Redesigning a minibinder against a UVR domain-containing protein

Look first at the surface to be covered: a helical face of a UVR domain-containing protein from Verrucomicrobiota. Part of it is greasy, with small and medium nonpolar side chains; around that lie many charged residues, mostly acidic on one helix. The binder is a 93-residue minibinder that lays three helices against this face. Every structure here is a computed model, and the direction of each change in binding is likewise a computed prediction that no measurement has confirmed.

Target sequence: MKSAYELAMERLQKGSPSVVLTAEQKAQLAEVDSSFNAKIAERKIFLSDQIKKAAASGKFDEVESLEKQLAADVRRLEEDCENKKENLRASWSTEN
Starting binder sequence: SGEAKAALEAAQRAEILDILQVFRNYLLELKGLSEEQKGRIEGIIEKIDSIMAKINKISVKEAYRLLTSVADRIESAKEKIAEEKAEEAAASS

The two are predicted to dock like this:
């Protein structure tokens, strides 16, 4: 039995046959993903280390502040990634 | 005729809105998410709400493109969440 979500995906596919991206276009999108995933990983490593040290020192106000900073930074980087991918897609429509 | 075209586009916009609502409901029902995962899902919901709010101000073609982008983003998020949960389970065994 298909879920409501699965049925909605089928409805989308029927109403909007996908535009075929070239291999080069797919690679460009994947490169943007890879670049931002690396930035997110670096930020997580750096702040997680600082959070661990603050927790070991009993500085729980600092832990809370750093956790909020990490969440905000990851959210911003993910949004920047999506924005860059959308700008890239738009440039392909303009060029053709 | 102009009346037939307008009726078709109205039906297409209604279809897009219904699909967006189903996607939105699906995302709201996800459980067991970390705070980072919840933030990722909230970002998608905000995008859905933005599209719904402007559905009558954009072309049907643009609306379908945005809907497709949302669908791709949901599938990517699902894959990432599943991968993160699998890594978590392996670390606990």
């Amino acid at each position: 039995m298909k879920s409501a979500y699965e049925l909605a995906m089928e409805r989308l596919q029927k109403g909007s046959p996908s535009v075929v991206l070239t291999a080069e276009q797919k690679a460009q999108l994947a490169e943007v993903d890879s670049s931002f995933n690396a930035k997110i990983a670096e930020r997580k490593i750096f702040l997680s280390d600082q959070i661990k040290k603050a927790a070991a020192s009993g500085k729980f106000d600092e832990v809370e502040s750093l956790e909020k900073q990490l969440a905000a930074d990851v959210r911003r980087l993910e949004e920047d990634c999506e924005n860059k991918k959308e700008n890239l897609r738009a440039s392909w429509s303009t060029e053709n | 005729s102009g009346e037939a075209k307008a009726a078709l586009e109205a039906a297409q916009r209604a279809e897009i809105l219904d699909i967006l609502q189903v996607f939105r409901n699906y995302l709201l029902e996800l459980k067991g998410l970390s705070e980072e995962q919840k933030g990722r899902i909230e970002g998608i919901i905000e995008k859905i709400d933005s599209i719904m709010a402007k559905i009558n101000k954009i072309s049907v073609k643009e609306a379908y493109r945005l809907l497709t982008s949302v669908a791709d983003r949901i599938e990517s998020a699902k894959e990432k969440i599943a991968e993160e949960k699998a890594e978590e389970a392996a670390a606990s065994s």

On the target, Y5, A8, M9 and L12 form a nonpolar strip beside R11, leading to a turn at G15, S16 and P17. A second helix offers L70, A71 and V74, then the acids E78, E82 and E86. In the starting design, binder helix 1 covers the strip with I19, V22, F23 and Y26, while E15 and D18 pair with target R11. Helix 2 brings E36 and R40, and helix 3 runs from Y64 at the turn to K80 near E78. This is our first working design.

1. Is E36→N an upgrade? In the working design, binder E36 sits on helix 2, forms a salt bridge with target K44 and rests against V74, but its negative charge also lies close to target E78.
Result: No, more of a sidegrade, by prediction. N36 makes only light contact with target A71, V74 and R75. Losing the salt bridge may be offset by removing a negative charge from beside E78. The working design is unchanged.

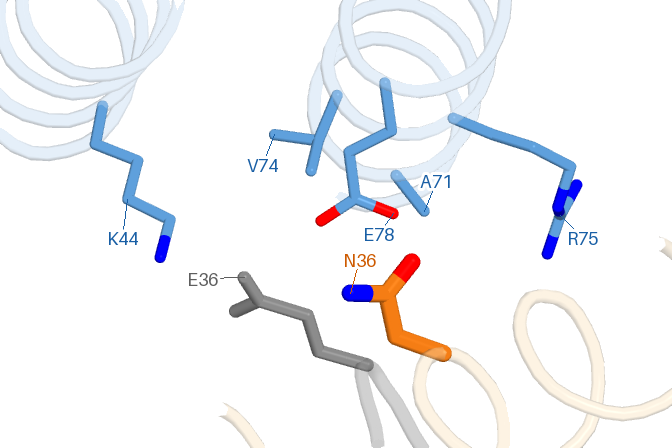
Close-up of E36→N, with the old side chain in gray, the new one in orange, and target residues K44, A71, V74, R75 and E78 in blue. These views use one predicted model apiece and draw its polar contacts as dashes; the description keeps to bonds found in a majority of the models.

2. Report the expected binding outcome of S69→K relative to the working design. S69 is on binder helix 3, where it hydrogen-bonds to target E86.
Result: Likely impaired relative to the reference. The modelled K69 lies against E86 and forms a salt bridge with it, which looks like a gain on paper. The listed contacts do not explain the predicted loss, so we leave it unexplained. S69 stays.

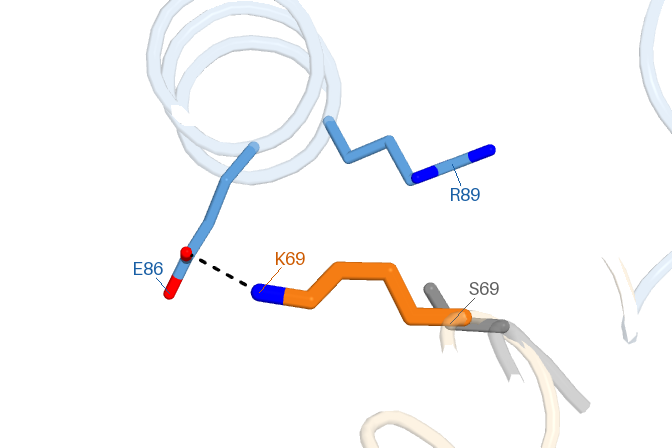
Close-up of S69→K beside target residues E86 and R89.

3. What about I19→F/A71→Y: good idea or bad idea for binding? Binder I19, on helix 1, covers target R11 and L12; binder A71, on helix 3, touches target M9. Both mutations put a larger aromatic side chain into the nonpolar strip.
Result: Bad idea; predicted binding drops. F19 keeps R11 and L12 and adds A8, while Y71 keeps M9 and adds Y5. Yet contacts by binder D18, F23 and Y64 are lost nearby. The added bulk may disturb its neighbors, though the pair cannot tell us which mutation matters. Neither is kept.

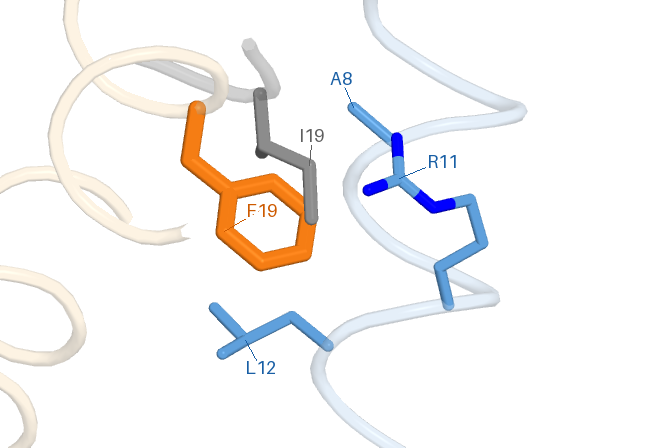
Close-up of I19→F beside target residues A8, R11 and L12.

4. Should we expect E15→A/E75→L to leave binding to the target intact, or change it? Binder E15, on helix 1, forms a salt bridge with target R11. Binder E75, on helix 3, hydrogen-bonds to target Y5.
Result: Change it, much for the worse, according to the prediction. A15 has only a faint contact with R11, and L75 now rests against target M9. A plausible reason is that two polar partnerships vanish for one nonpolar contact, but the variant does not divide the blame. The working design stands.

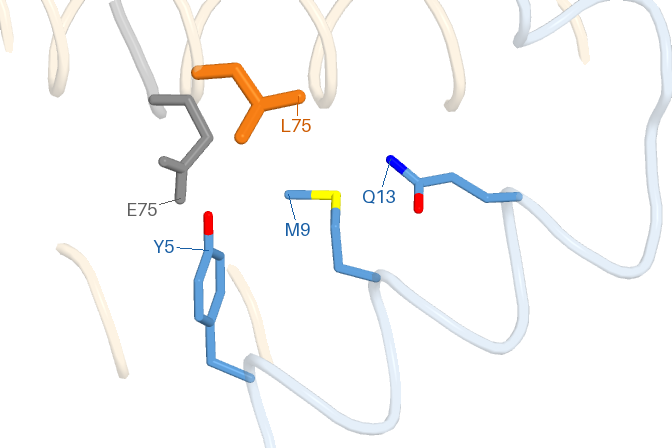
Close-up of E75→L beside target residues Y5, M9 and Q13.

5. Characterise the effect of E35→L/T68→N on binding to the target. Binder E35, on helix 2, has no steady target contact. Binder T68, on helix 3, only grazes target L12 and S16.
Result: Favourable: binding is predicted to improve. L35 now covers target A71, and N68 settles against L12 while hydrogen-bonding to S16, including its backbone. Likely, a nonpolar residue suits the greasy patch and a polar one suits the turn, but the two shares cannot be separated. Both mutations carry forward into a new working design.

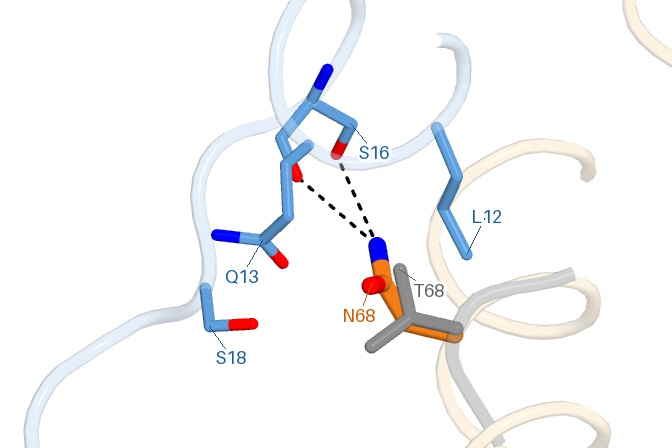
Close-up of T68→N beside target residues L12, Q13, S16 and S18.

6. Any binding penalty from R40→N/A71→V? Binder R40, on helix 2, forms a salt bridge with target E78 and lies along it. Binder A71, on helix 3, touches target M9.
Result: Yes, a penalty, and a large one in the prediction. N40 hardly reaches E78, whereas V71 keeps M9 and adds L12; binder Y64 also picks up target P17. The lost charge pair may outweigh these nonpolar gains, though the mutations were made together. The working design keeps R40 and A71.

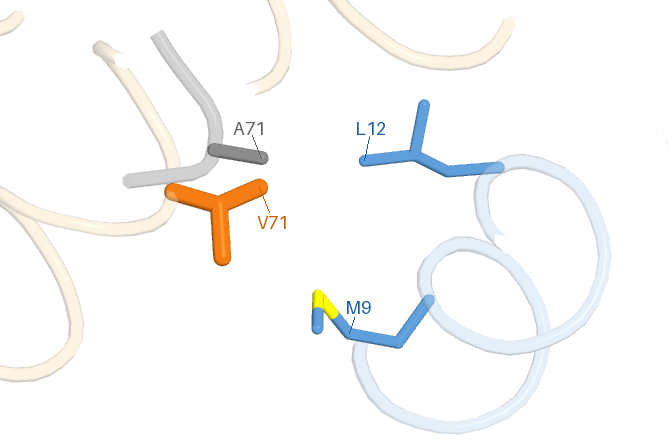
Close-up of A71→V beside target residues M9 and L12.

7. Is E75→V/K80→Y an upgrade? Both sites are on binder helix 3. E75 hydrogen-bonds to target Y5, and K80 forms a salt bridge with target E78.
Result: No, a predicted downgrade. V75 has only slight contact with Y5 and M9, while Y80 turns to target N37, resting against it and hydrogen-bonding to it. Perhaps the new N37 contacts do not repay the loss of both earlier polar links. Again, the two effects are tangled. The working design does not change.

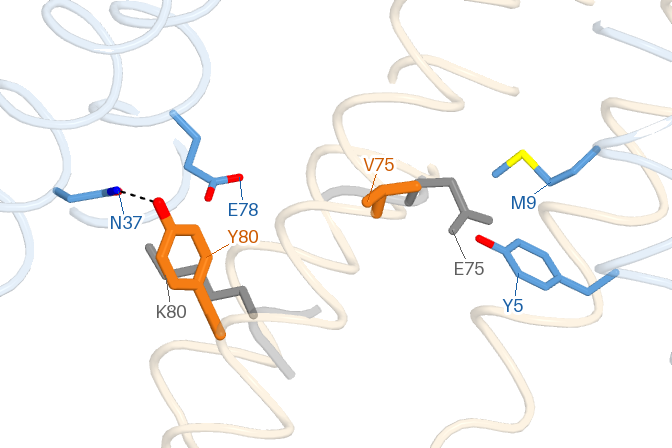
Close-up of K80→Y and E75→V beside target residues Y5, M9, N37 and E78.

8. Report the expected binding outcome of R40→V relative to the working design. Here position 40 on helix 2 is changed alone. The arginine still pairs with target E78.
Result: Likely impaired relative to the reference. V40 makes only marginal contact with target V74 and E78, even though binder Y64 gains P17. Valine carries no charge, so it cannot replace the salt bridge, which is the likely reason. R40 remains in place.

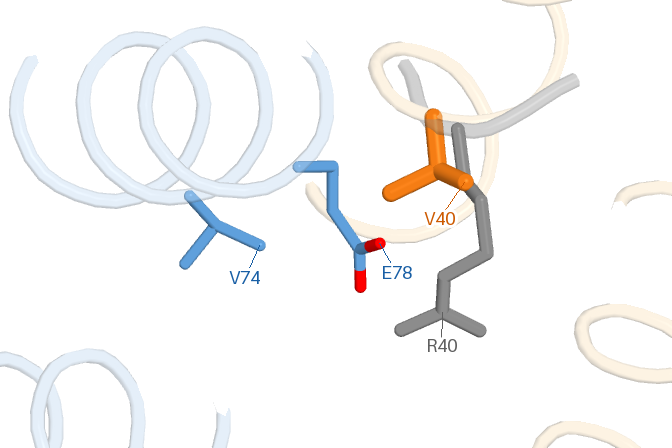
Close-up of R40→V beside target residues V74 and E78.

9. And D18→S: good idea or bad idea for binding? Binder D18 lies on helix 1 and forms a salt bridge with target R11, the same arginine that binder E15 holds.
Result: Neither, really. Binding is predicted to hold steady. S18 exchanges the salt bridge for a hydrogen bond to R11, and binder R65 gains a contact with target A90. With E15 still present, a polar but uncharged partner may be enough here. D18 stays in the working design.

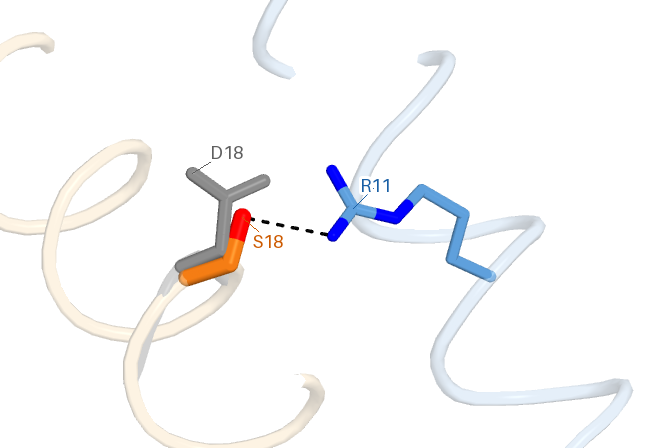
Close-up of D18→S beside target residue R11.

10. Should we expect R73→Q to leave binding to the target intact, or change it? Binder R73, on helix 3, forms a salt bridge with target E79 in the working design and lies against target E82.
Result: Change it, for the worse, as predicted. Q73 still rests against E82 but loses the charge pair with E79. Binder E46 also now sits near E79, like charge facing like. An uncharged side chain probably serves this acidic patch less well. The mutation is dropped.

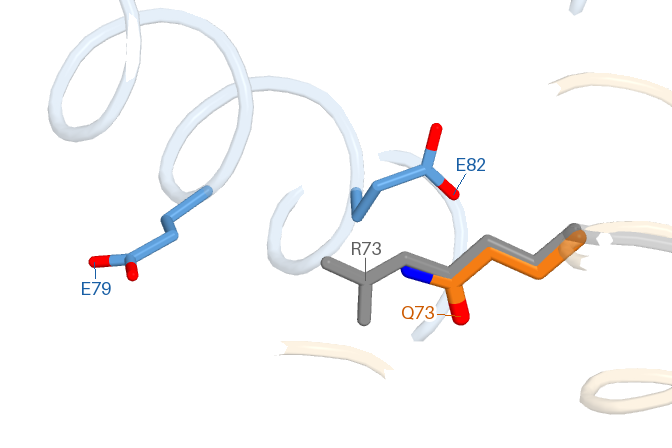
Close-up of R73→Q beside target residues E79 and E82.

11. Characterise the effect of E15→D/M52→R on binding to the target. Binder E15, on helix 1, holds target R11 by a salt bridge. Binder M52, on helix 2, has no steady contact with the target.
Result: Neutral: predicted binding is unaltered. D15 keeps the salt bridge with R11, and R52 still touches nothing steadily. That fits simple chemistry, since aspartate carries the same negative charge as glutamate. The working design goes on without either mutation.

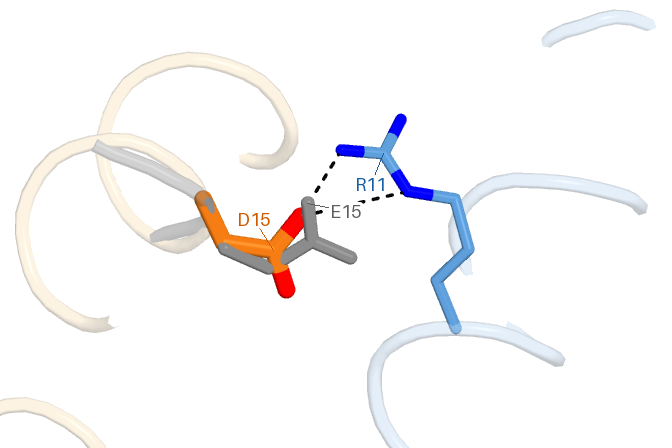
Close-up of E15→D beside target residue R11.

12. Any binding penalty from L67→F? Binder L67 sits on helix 3 and covers target L12.
Result: Yes, a predicted penalty. F67 still covers L12, but binder I19, Y64 and N68 all lose their contacts with that same leucine. In exchange, I19 gains A8, and Y64 gains P17 and a hydrogen bond to the backbone of G15. The larger ring may crowd its neighbors off L12. Leucine is retained.

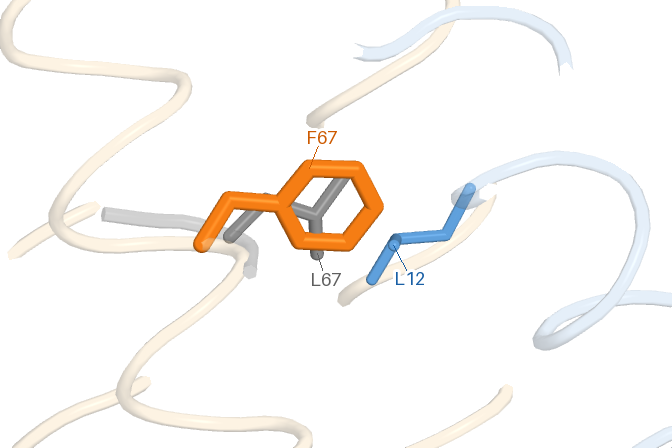
Close-up of L67→F beside target residue L12.

13. Is Y64→W an upgrade? Binder Y64, on helix 3, lies over target L12, G15 and S16, where the helix gives way to the turn.
Result: Yes, a predicted upgrade. W64 keeps all three contacts and adds P17, although binder S69 loses its hydrogen bond to target E86. The likely reason is tryptophan's larger aromatic surface, which can cover more of the turn. W64 joins the working design.

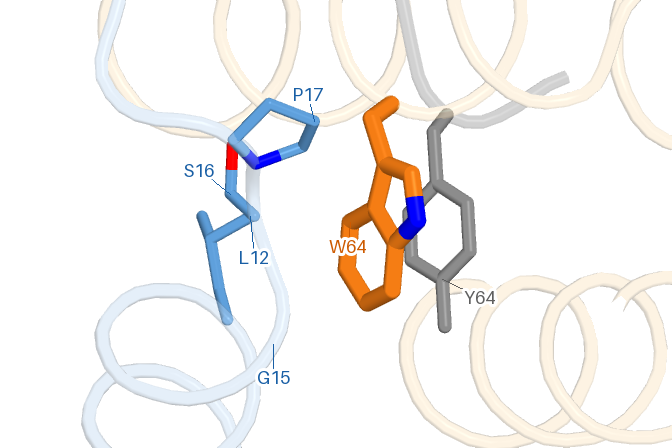
Close-up of Y64→W beside target residues L12, G15, S16 and P17.

14. Report the expected binding outcome of W64→I relative to the working design. The tryptophan on helix 3 now covers target L12, G15, S16 and P17.
Result: Likely impaired relative to the reference. I64 keeps only S16. Binder R65 gains A90 and S69 recovers its hydrogen bond to E86, but neither rescues the prediction. Isoleucine is smaller and has no aromatic ring, so it probably leaves the turn poorly covered. W64 stays.

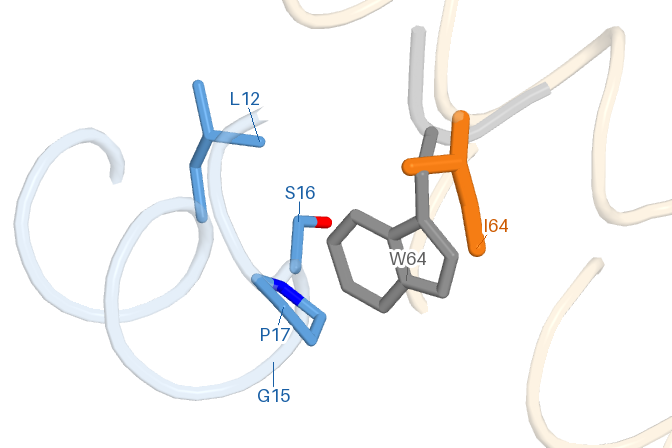
Close-up of W64→I beside target residues L12, G15, S16 and P17.

15. Back to helix 2, with E36→I: good idea or bad idea for binding? Binder E36 still pairs with target K44, touches V74 and sits close to the like-charged E78.
Result: Good idea; affinity is predicted to rise. I36 gives up K44 but covers target L70, A71 and V74, and S69 regains its hydrogen bond to E86. A nonpolar side chain probably suits this nonpolar patch better than a charged one. I36 enters the working design.

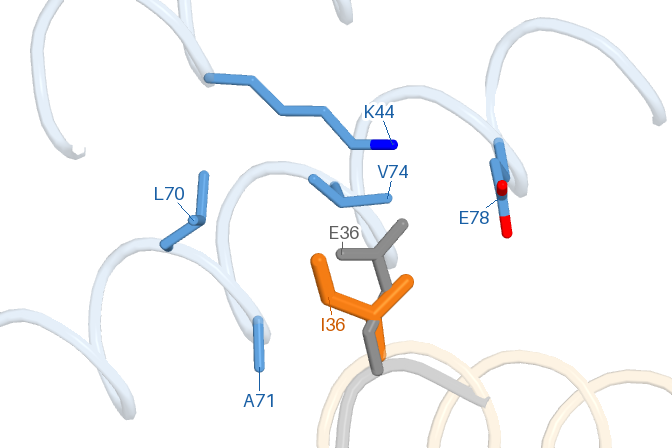
Close-up of E36→I beside target residues K44, L70, A71, V74 and E78.

16. Should we expect E3→A/W64→Y to leave binding to the target intact, or change it? Binder E3, on helix 1, has no steady target contact. W64, on helix 3, covers target L12, G15, S16 and P17.
Result: Leave it intact, by prediction. A3 still makes no steady contact, and Y64 reaches the same four target residues as the tryptophan did. Tyrosine is also aromatic, which may be why the exchange costs so little here. The working design keeps E3 and W64.

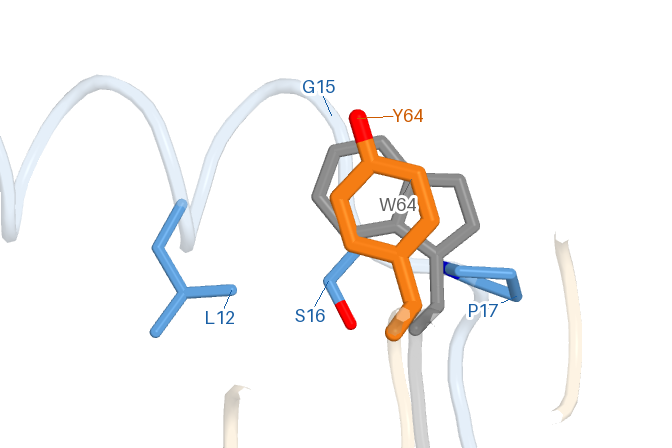
Close-up of W64→Y beside target residues L12, G15, S16 and P17.

That was the last variant. The best design overall is the one carrying E35→L, T68→N, Y64→W and E36→I, and it is predicted to bind far better than the starting design.

Final binder sequence: SGEAKAALEAAQRAEILDILQVFRNYLLELKGLSLIQKGRIEGIIEKIDSIMAKINKISVKEAWRLLNSVADRIESAKEKIAEEKAEEAAASS

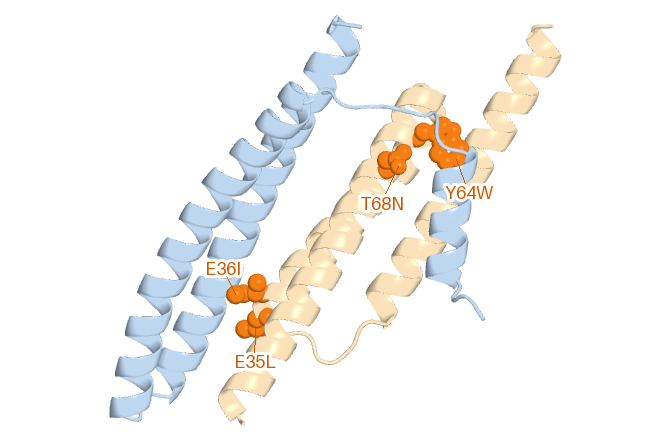
The whole final complex, with the target in pale blue, the binder in pale orange, and the side chains that differ from the start as orange spheres.

So what does this target want from a binder? The predictions favor nonpolar side chains on helix 2 facing target L70, A71 and V74. Isoleucine at 36 is the clearest case, since asparagine there gained nothing; leucine at 35 may help too, but it was tested only alongside N68. At the turn, they favor a broad aromatic residue at 64. Isoleucine falls short, while tyrosine comes close enough to tryptophan in the later design that the preference between the two is uncertain. Asparagine at 68 may add useful polar contacts with S16.

Toward the acidic helix, the predictions favor keeping positive charge at 40 and 73, facing E78 and E79. Near target R11, they favor an acid at 15, and aspartate serves as well as glutamate; at 18, serine is tolerated. Keeping E75 near Y5 looks prudent, although both of its replacements came with a second mutation.

What should be avoided? Extra bulk over L12 at position 67, and lysine at 69, even though it forms a salt bridge. Larger residues at 71 appear only in losing pairs, so the caution there is weaker. The general lesson is to match each part of the surface by character, and to check what a new side chain does to its neighbors as well as what it touches itself.